Client: The site I am interested in has a single phenylalanine among aliphatic and charged side chains. It belongs to a bacterial DUF47 family protein.

The target sequence is: MFRRKRLPQELRARHDAFREVVRRVERAKDELTAAVPTVRLPGRPLAEALLAFEEELRQAERGMPAWRHPAVAEVWERCRSALAEVRAAAERLRMEAPDPGGFEGLVGLVDDLLAPLEAFEEASVRFLDLRA

My starting minibinder is: MDERERIVRSFLAWLERRRRERPNRATYEVVSRAEELLDEILDAEEAEGLSPEEVFELLEEAILVAFFAFLRADPFEERLRERA

In silico complex, binder last:
Amino acid sequence: MFRRKRLPQELRARHDAFREVVRRVERAKDELTAAVPTVRLPGRPLAEALLAFEEELRQAERGMPAWRHPAVAEVWERCRSALAEVRAAAERLRMEAPDPGGFEGLVGLVDDLLAPLEAFEEASVRFLDLRA
Amino acid sequence: MDERERIVRSFLAWLERRRRERPNRATYEVVSRAEELLDEILDAEEAEGLSPEEVFELLEEAILVAFFAFLRADPFEERLRERA
């Protein structure tokens, strides 16, 4: 009947778990940008902020199994892969920012973090937007 | 040596790639602000006689400023702030 906007009953708890993962990722982004409003490489504040961001992403990844389901398997796998890539990119930025291999190296480090984060956002829209 | 020019070109190419891959208002605003920041750096270099090292540091800081601005350009913020 109205399946475009309806959330199947059996997915309700899983949708709640998914929303919590998304909220955690968004909160991690907010905290990262708030912790270092003026960033200077290779500053200690940037490294500390990225370490905290990586830990928040680990917590988001730990929440992934709670919403896994055959009906959303493609979305789940894309989100899983994207979050793992964001965390790995954050670690690389933290470790390499003091000596990134020049300007292009720094651009690559930050872009490698932005791209999978955007992939996470794109993958999650179809499930995130469903309403009970 | 044209290291500065190469860096400016790389920065602009990055911004153009971001705009092309994410054609939305928030991304366009970040790109526009980052281009303004770049212009401000280059104007300051000319007006104040900044050393190549000073310009280089400002350009690296501009990358990070743009990066944080792109992080904040999240299209999901409204969806998550709804109180149900």

Consultant: That is the target's Phe103, beside a hydrophobic stretch running from Leu106 to Leu114. All structures and binding changes here are computed, not measured. Each trial makes swaps in the binder and is compared with the reference, the best design so far.

Client: Binder Phe56 only grazes target Phe103. How would you describe the impact of F56E on binding?

Consultant: Negligible, most likely, in the prediction. Glutamate grazes it too, and binder Glu60 gains contact with it. The old ring probably contributed little.

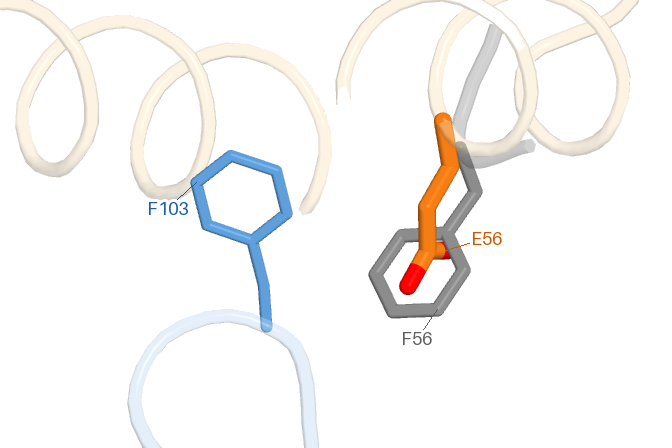
F56E near target Phe103, with the old side chain gray, the new one orange and target residues blue. These views use one predicted model apiece and draw its polar contacts as dashes; the text counts only contacts that most of the models share.

Client: Binder Leu71 rests against target Leu32, Thr33 and Leu114. Is the L71Y variant predicted to strengthen or weaken binding?

Consultant: Predicted to weaken it greatly, with no reliable pose. Tyrosine may be too bulky for that space.

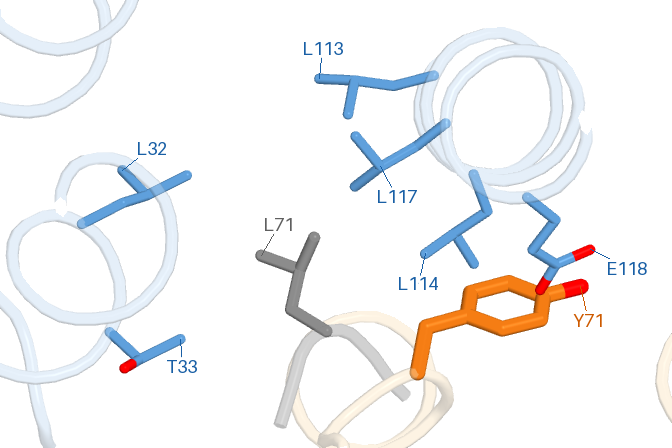
L71Y laid onto the reference pose, near target Leu32, Thr33 and Leu114.

Client: Binder Ile7, Phe70 and Arg72 contact target Phe103, Leu114 and Thr33, respectively. With I7L, F70I and R72D, is binding tightened or loosened?

Consultant: Much loosened, by the look of the model. Leu7 keeps its contact, but Ile70 hardly reaches Leu114, and Asp72 sits near the target's Asp30. Lost packing and charge repulsion could both contribute.

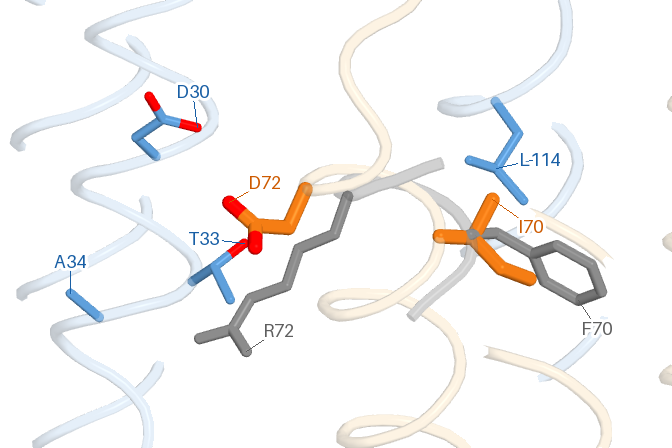
R72D and F70I, with target Asp30, Thr33 and Leu114.

Client: Binder Arg22, in a loop, forms salt bridges with target Glu118 and Glu121. Weaker or stronger: the binder with R22Q?

Consultant: Weaker, as predicted. Glutamine hydrogen-bonds to Glu118, but both bridges go, as does binder Leu71's contact with target Leu114. This acidic patch seems to prefer a positive partner.

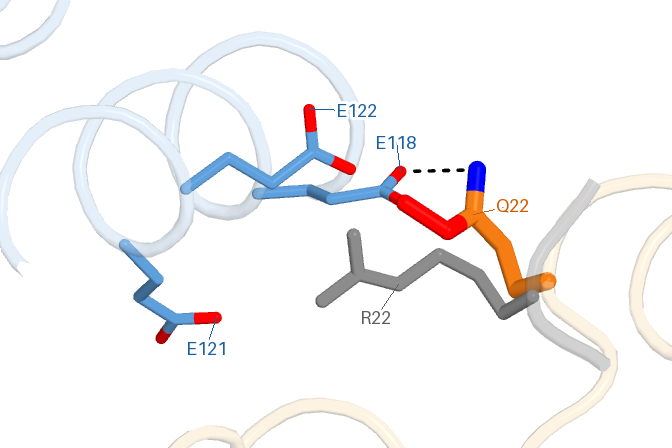
R22Q with target Glu118, Glu121 and Glu122.

Client: Is R22E, replacing that same bridging arginine, deleterious to binding?

Consultant: Yes, it is predicted to be deleterious. The glutamate still touches target Glu118, but places its negative charge near that residue and Glu122, which fits the same reading.

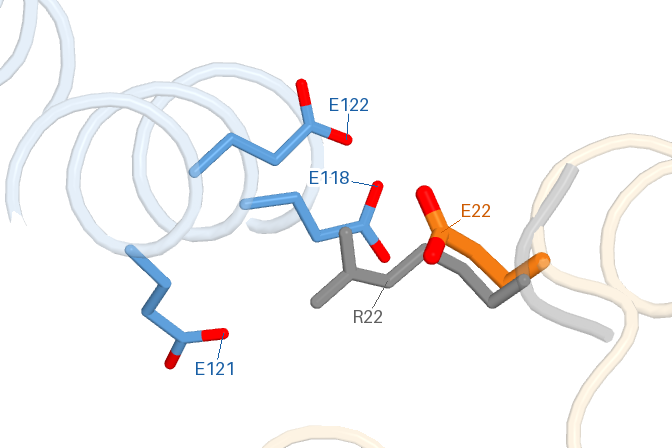
R22E with target Glu118, Glu121 and Glu122.

Client: Binder Ile7 touches target Phe103, Ala62 has no lasting contact, and Leu80 lies against target Val22 and Glu26. How would you describe the impact of I7V, A62L and L80E?

Consultant: Probably negligible, going by the model. Val7 still reaches Phe103, while Leu62 and Glu80 make no stable contact. Leu80's packing may be dispensable, unless another swap compensates.

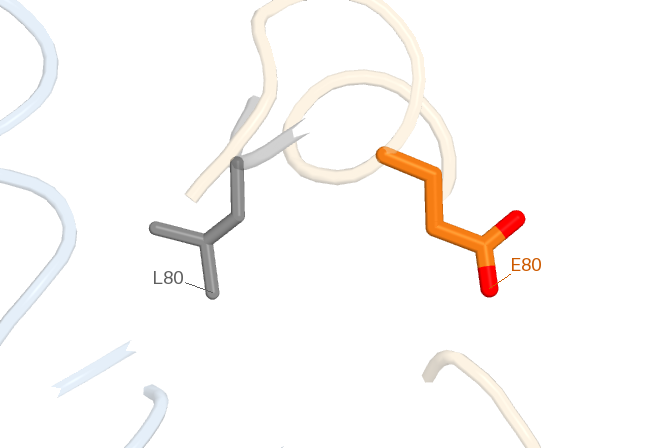
L80E, with the old binder laid onto the new pose and no target residue close enough to draw.

Client: Again at Ile7, against target Phe103: is I7W predicted to strengthen or weaken binding?

Consultant: Neither; predicted binding stays about the same. Tryptophan keeps the contact, and binder Ile63 picks up target Val110. Position 7 appears tolerant of size.

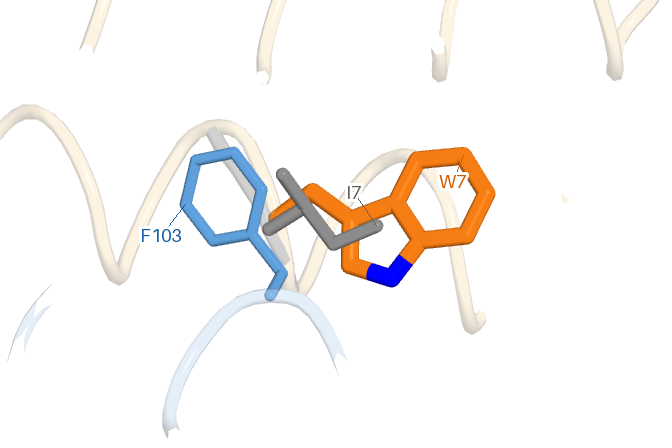
I7W with target Phe103.

Client: Binder Arg18 bridges to target Asp111 and Glu118 and touches Leu114. With R18V, L71P and L80V, which also replace the two packing leucines we discussed, is binding tightened or loosened?

Consultant: Greatly loosened, the model suggests, leaving no trustworthy pose. Valine cannot form salt bridges and proline may disrupt the third helix, but the blame cannot be divided.

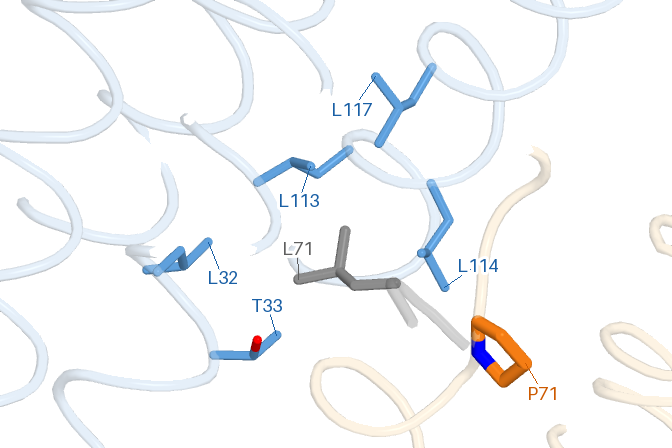
L71P laid onto the reference pose, near target Leu32, Thr33 and Leu114.

Client: Binder Glu21 has no consistent contact with the target. Weaker or stronger: the binder with E21R?

Consultant: Stronger, by prediction, and it becomes the reference. Arg21 lies against target Glu118 and forms a salt bridge with it. Reversing the charge likely suits the acidic patch. Elsewhere, binder Phe56 settles onto target Phe103, and Leu80 gains a backbone hydrogen bond with target Arg19.

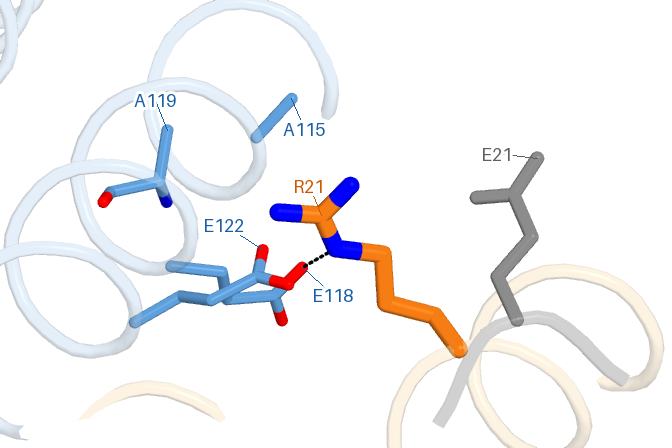
E21R with target Glu118 and Glu122.

Client: Binder Arg6 bridges to target Glu104, Leu59 lies on Phe103, and Arg81 skims target Arg19. Are R6V, L59R and R81L together deleterious?

Consultant: Yes, severely so in the prediction. Val6 loses the bridge, Leu81 makes no lasting contact, and Arg59 lies on Phe103 while binder Phe56 loses its hold there. A charge in that hydrophobic cluster is a plausible cause, though not an isolated one.

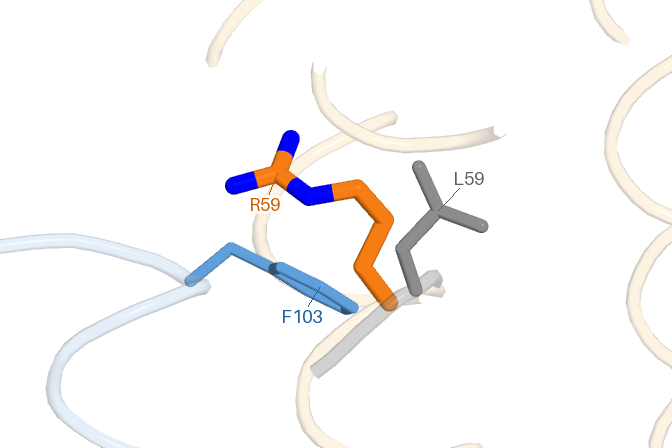
L59R with target Phe103.

Client: Binder Phe11 touches target Phe103, and Phe67 nestles among Leu93, Val110, Leu113 and Leu114. Leu80 meets target Arg19, Val22, Arg23 and Leu128. How would you describe the impact of F11R, F67M and L80A?

Consultant: Very negative, most likely; no dependable pose is predicted. Two aromatic rings leave hydrophobic surroundings at once, and either loss could matter.

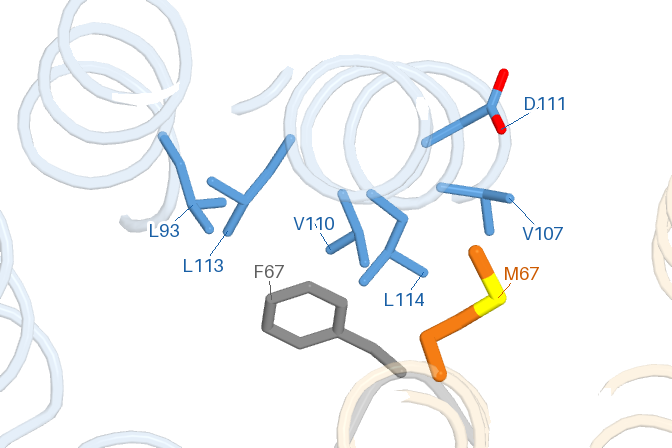
F67M with target Leu93, Val110, Leu113 and Leu114.

Client: Binder Trp14 covers target Val107, Val110 and Asp111, hydrogen-bonding to the last. Arg17 brushes Val107 and Asp111, and Phe70 contacts Leu114. Are W14M, R17Y and F70W predicted to strengthen or weaken binding?

Consultant: Predicted to weaken it sharply, again without a credible pose. Removing one large ring and enlarging another may spoil the fit.

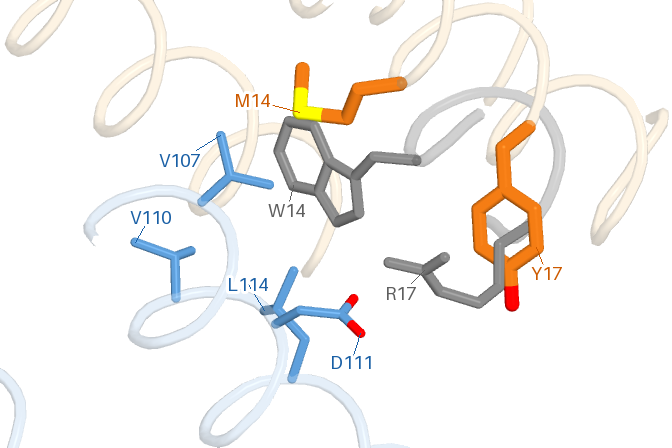
W14M and R17Y with target Val107, Val110, Asp111 and Leu114.

Client: With only that tryptophan replaced, as W14L, is binding tightened or loosened?

Consultant: Loosened a great deal, judging by the model. Leucine touches target Val107 and Asp111 but loses Val110 and the hydrogen bond. Tryptophan's broad ring and NH donor seem to serve a spot that is part oily, part acidic.

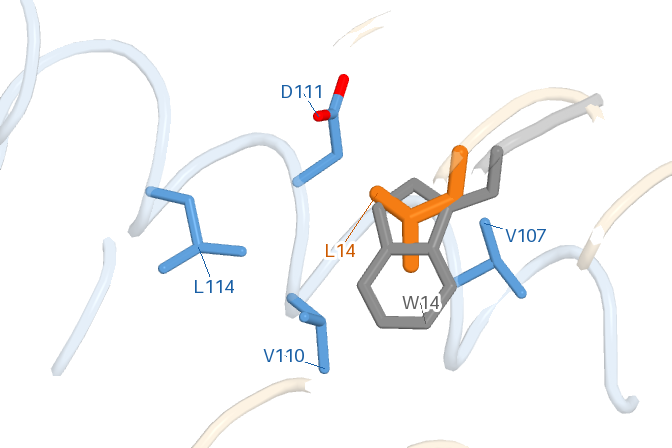
W14L with target Val107, Val110 and Asp111.

Client: Binder Ile7 and Ser10 touch target Phe103, the serine also Glu104, and Arg18 bridges to Asp111 and Glu118. Weaker or stronger: the binder with I7M, S10A and R18F?

Consultant: Predicted to be far weaker. Met7 and Ala10 keep Phe103, though Ala10 loses Glu104. Phe18 retains the arginine's contact with target Leu114 but neither salt bridge, which I suspect is the main cost.

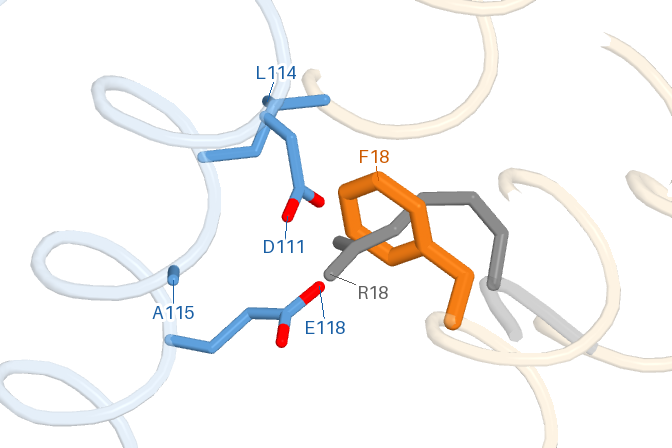
R18F with target Asp111, Leu114 and Glu118.

Client: Binder Leu64 now only skims target Leu106 and Val110, while Ile7 touches Phe103 and Arg72 touches Thr33. Are I7M, L64F and R72A deleterious?

Consultant: No; they are predicted to be advantageous, and all three join E21R in the reference. Phe64 reaches target Leu41, Leu46 and Leu106, while Met7 and Ala72 keep the old contacts. Binder Arg6 loses its bridge to Glu104. Filling the leucine-lined space is an appealing explanation, but no trial isolates it.

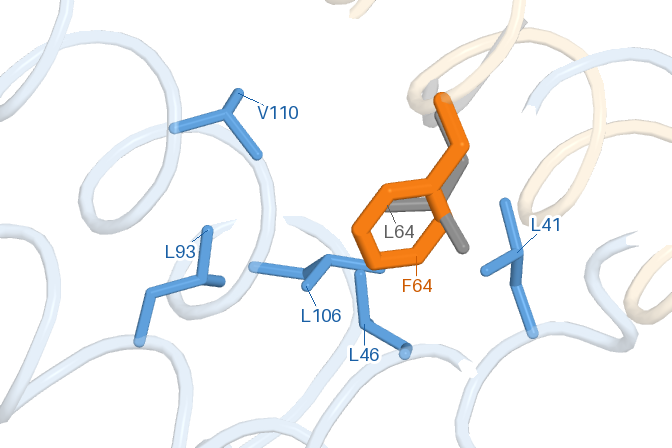
L64F with target Leu41, Leu46 and Leu106.

Client: Binder Ser10 touches target Phe103, Arg22 now bridges to Glu121 and Glu122, and Phe76 meets target Val22, Glu26, Glu121 and Leu128. How would you describe the impact of S10A, R22Q and F76Y?

Consultant: Most likely negligible, as modelled, so the reference stays. Ala10 keeps its contact, Gln22 hydrogen-bonds to target Glu122, and Tyr76 adds Val125 and a hydrogen bond to Ser124. Those gains, or having Arg21 nearby, may offset the earlier predicted cost of R22Q.

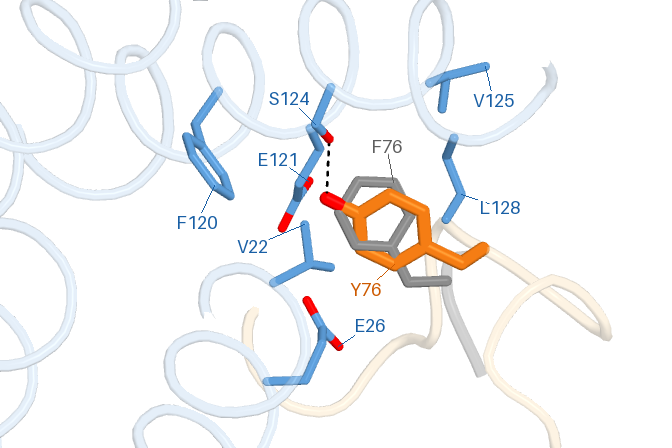
F76Y with target Glu121, Ser124, Val125 and Leu128.

Client: In this reference, binder Leu71 still contacts target Leu32, Thr33 and Leu114. Is L71Y predicted to strengthen or weaken binding here?

Consultant: Predicted to weaken it greatly. Tyrosine hydrogen-bonds to the backbone of target Lys29 and keeps Leu114, but leaves Leu32 and Thr33. Binder Phe67 also loses target Leu93. Both trials of this swap suggest the ring fits poorly.

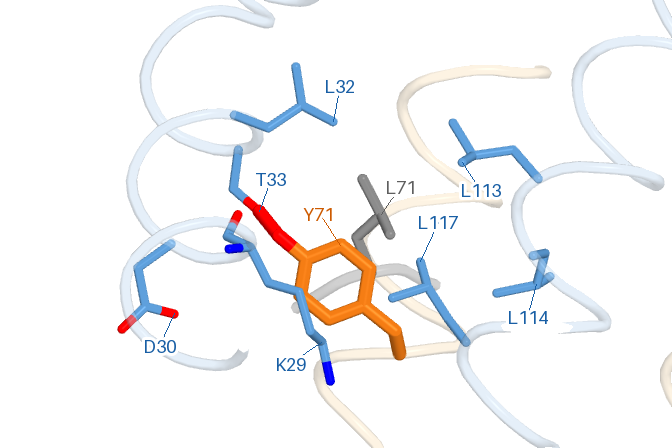
L71Y with target Lys29, Leu32, Thr33 and Leu114.

Client: Binder Arg6 hardly touches target Glu104, Glu60 lies on Leu106, and Phe70 on Leu114. With R6H, E60D and F70L, is binding tightened or loosened?

Consultant: Loosened, by the look of the prediction. His6 hydrogen-bonds to Glu104, and the other two keep their partners, so the contacts do not explain the drop.

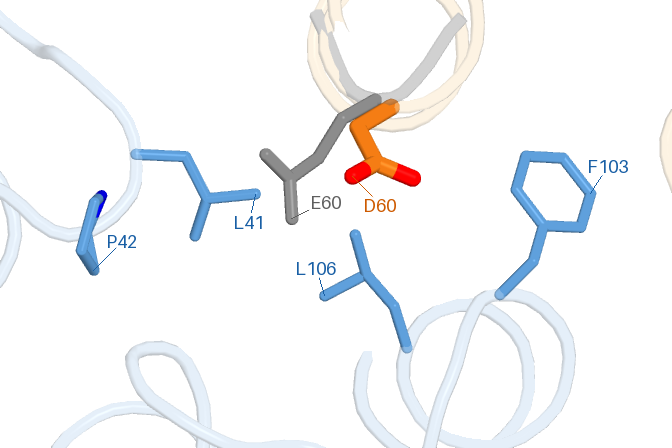
E60D with target Phe103 and Leu106.

Client: Which design comes out best, and what does this target want?

Consultant: The one with I7M, E21R, L64F and R72A, which is predicted to bind better than the start, with a confidently modelled interface.

Its sequence is: MDERERMVRSFLAWLERRRRRRPNRATYEVVSRAEELLDEILDAEEAEGLSPEEVFELLEEAIFVAFFAFLAADPFEERLRERA

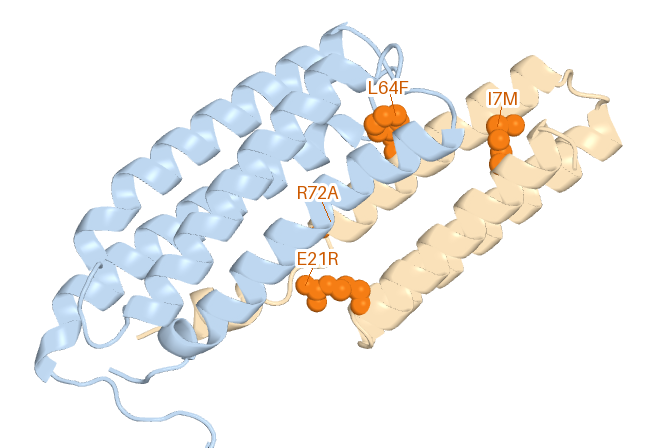
The final complex, with the target pale blue, the binder pale orange and the changed side chains as orange spheres.

The predictions favor a hydrophobic center with positive charge alongside. In the binder, single swaps most clearly support tryptophan at 14, over target Val107, Val110 and Asp111, and leucine rather than tyrosine at 71. Combined swaps suggest, less firmly, phenylalanine at 64, 67 and 70 for the target's leucine-rich surface, and hydrophobic residues at 11 and 59 around its Phe103. Arginines at binder positions 18, 21 and 22 suit target Asp111, Glu118, Glu121 and Glu122.

Binder positions 7 and 56 look forgiving. The predictions argue against acidic residues at 21 or 22, a smaller side chain at 14 and extra bulk at 71, and possibly against an acid at 72 or a charge at 59.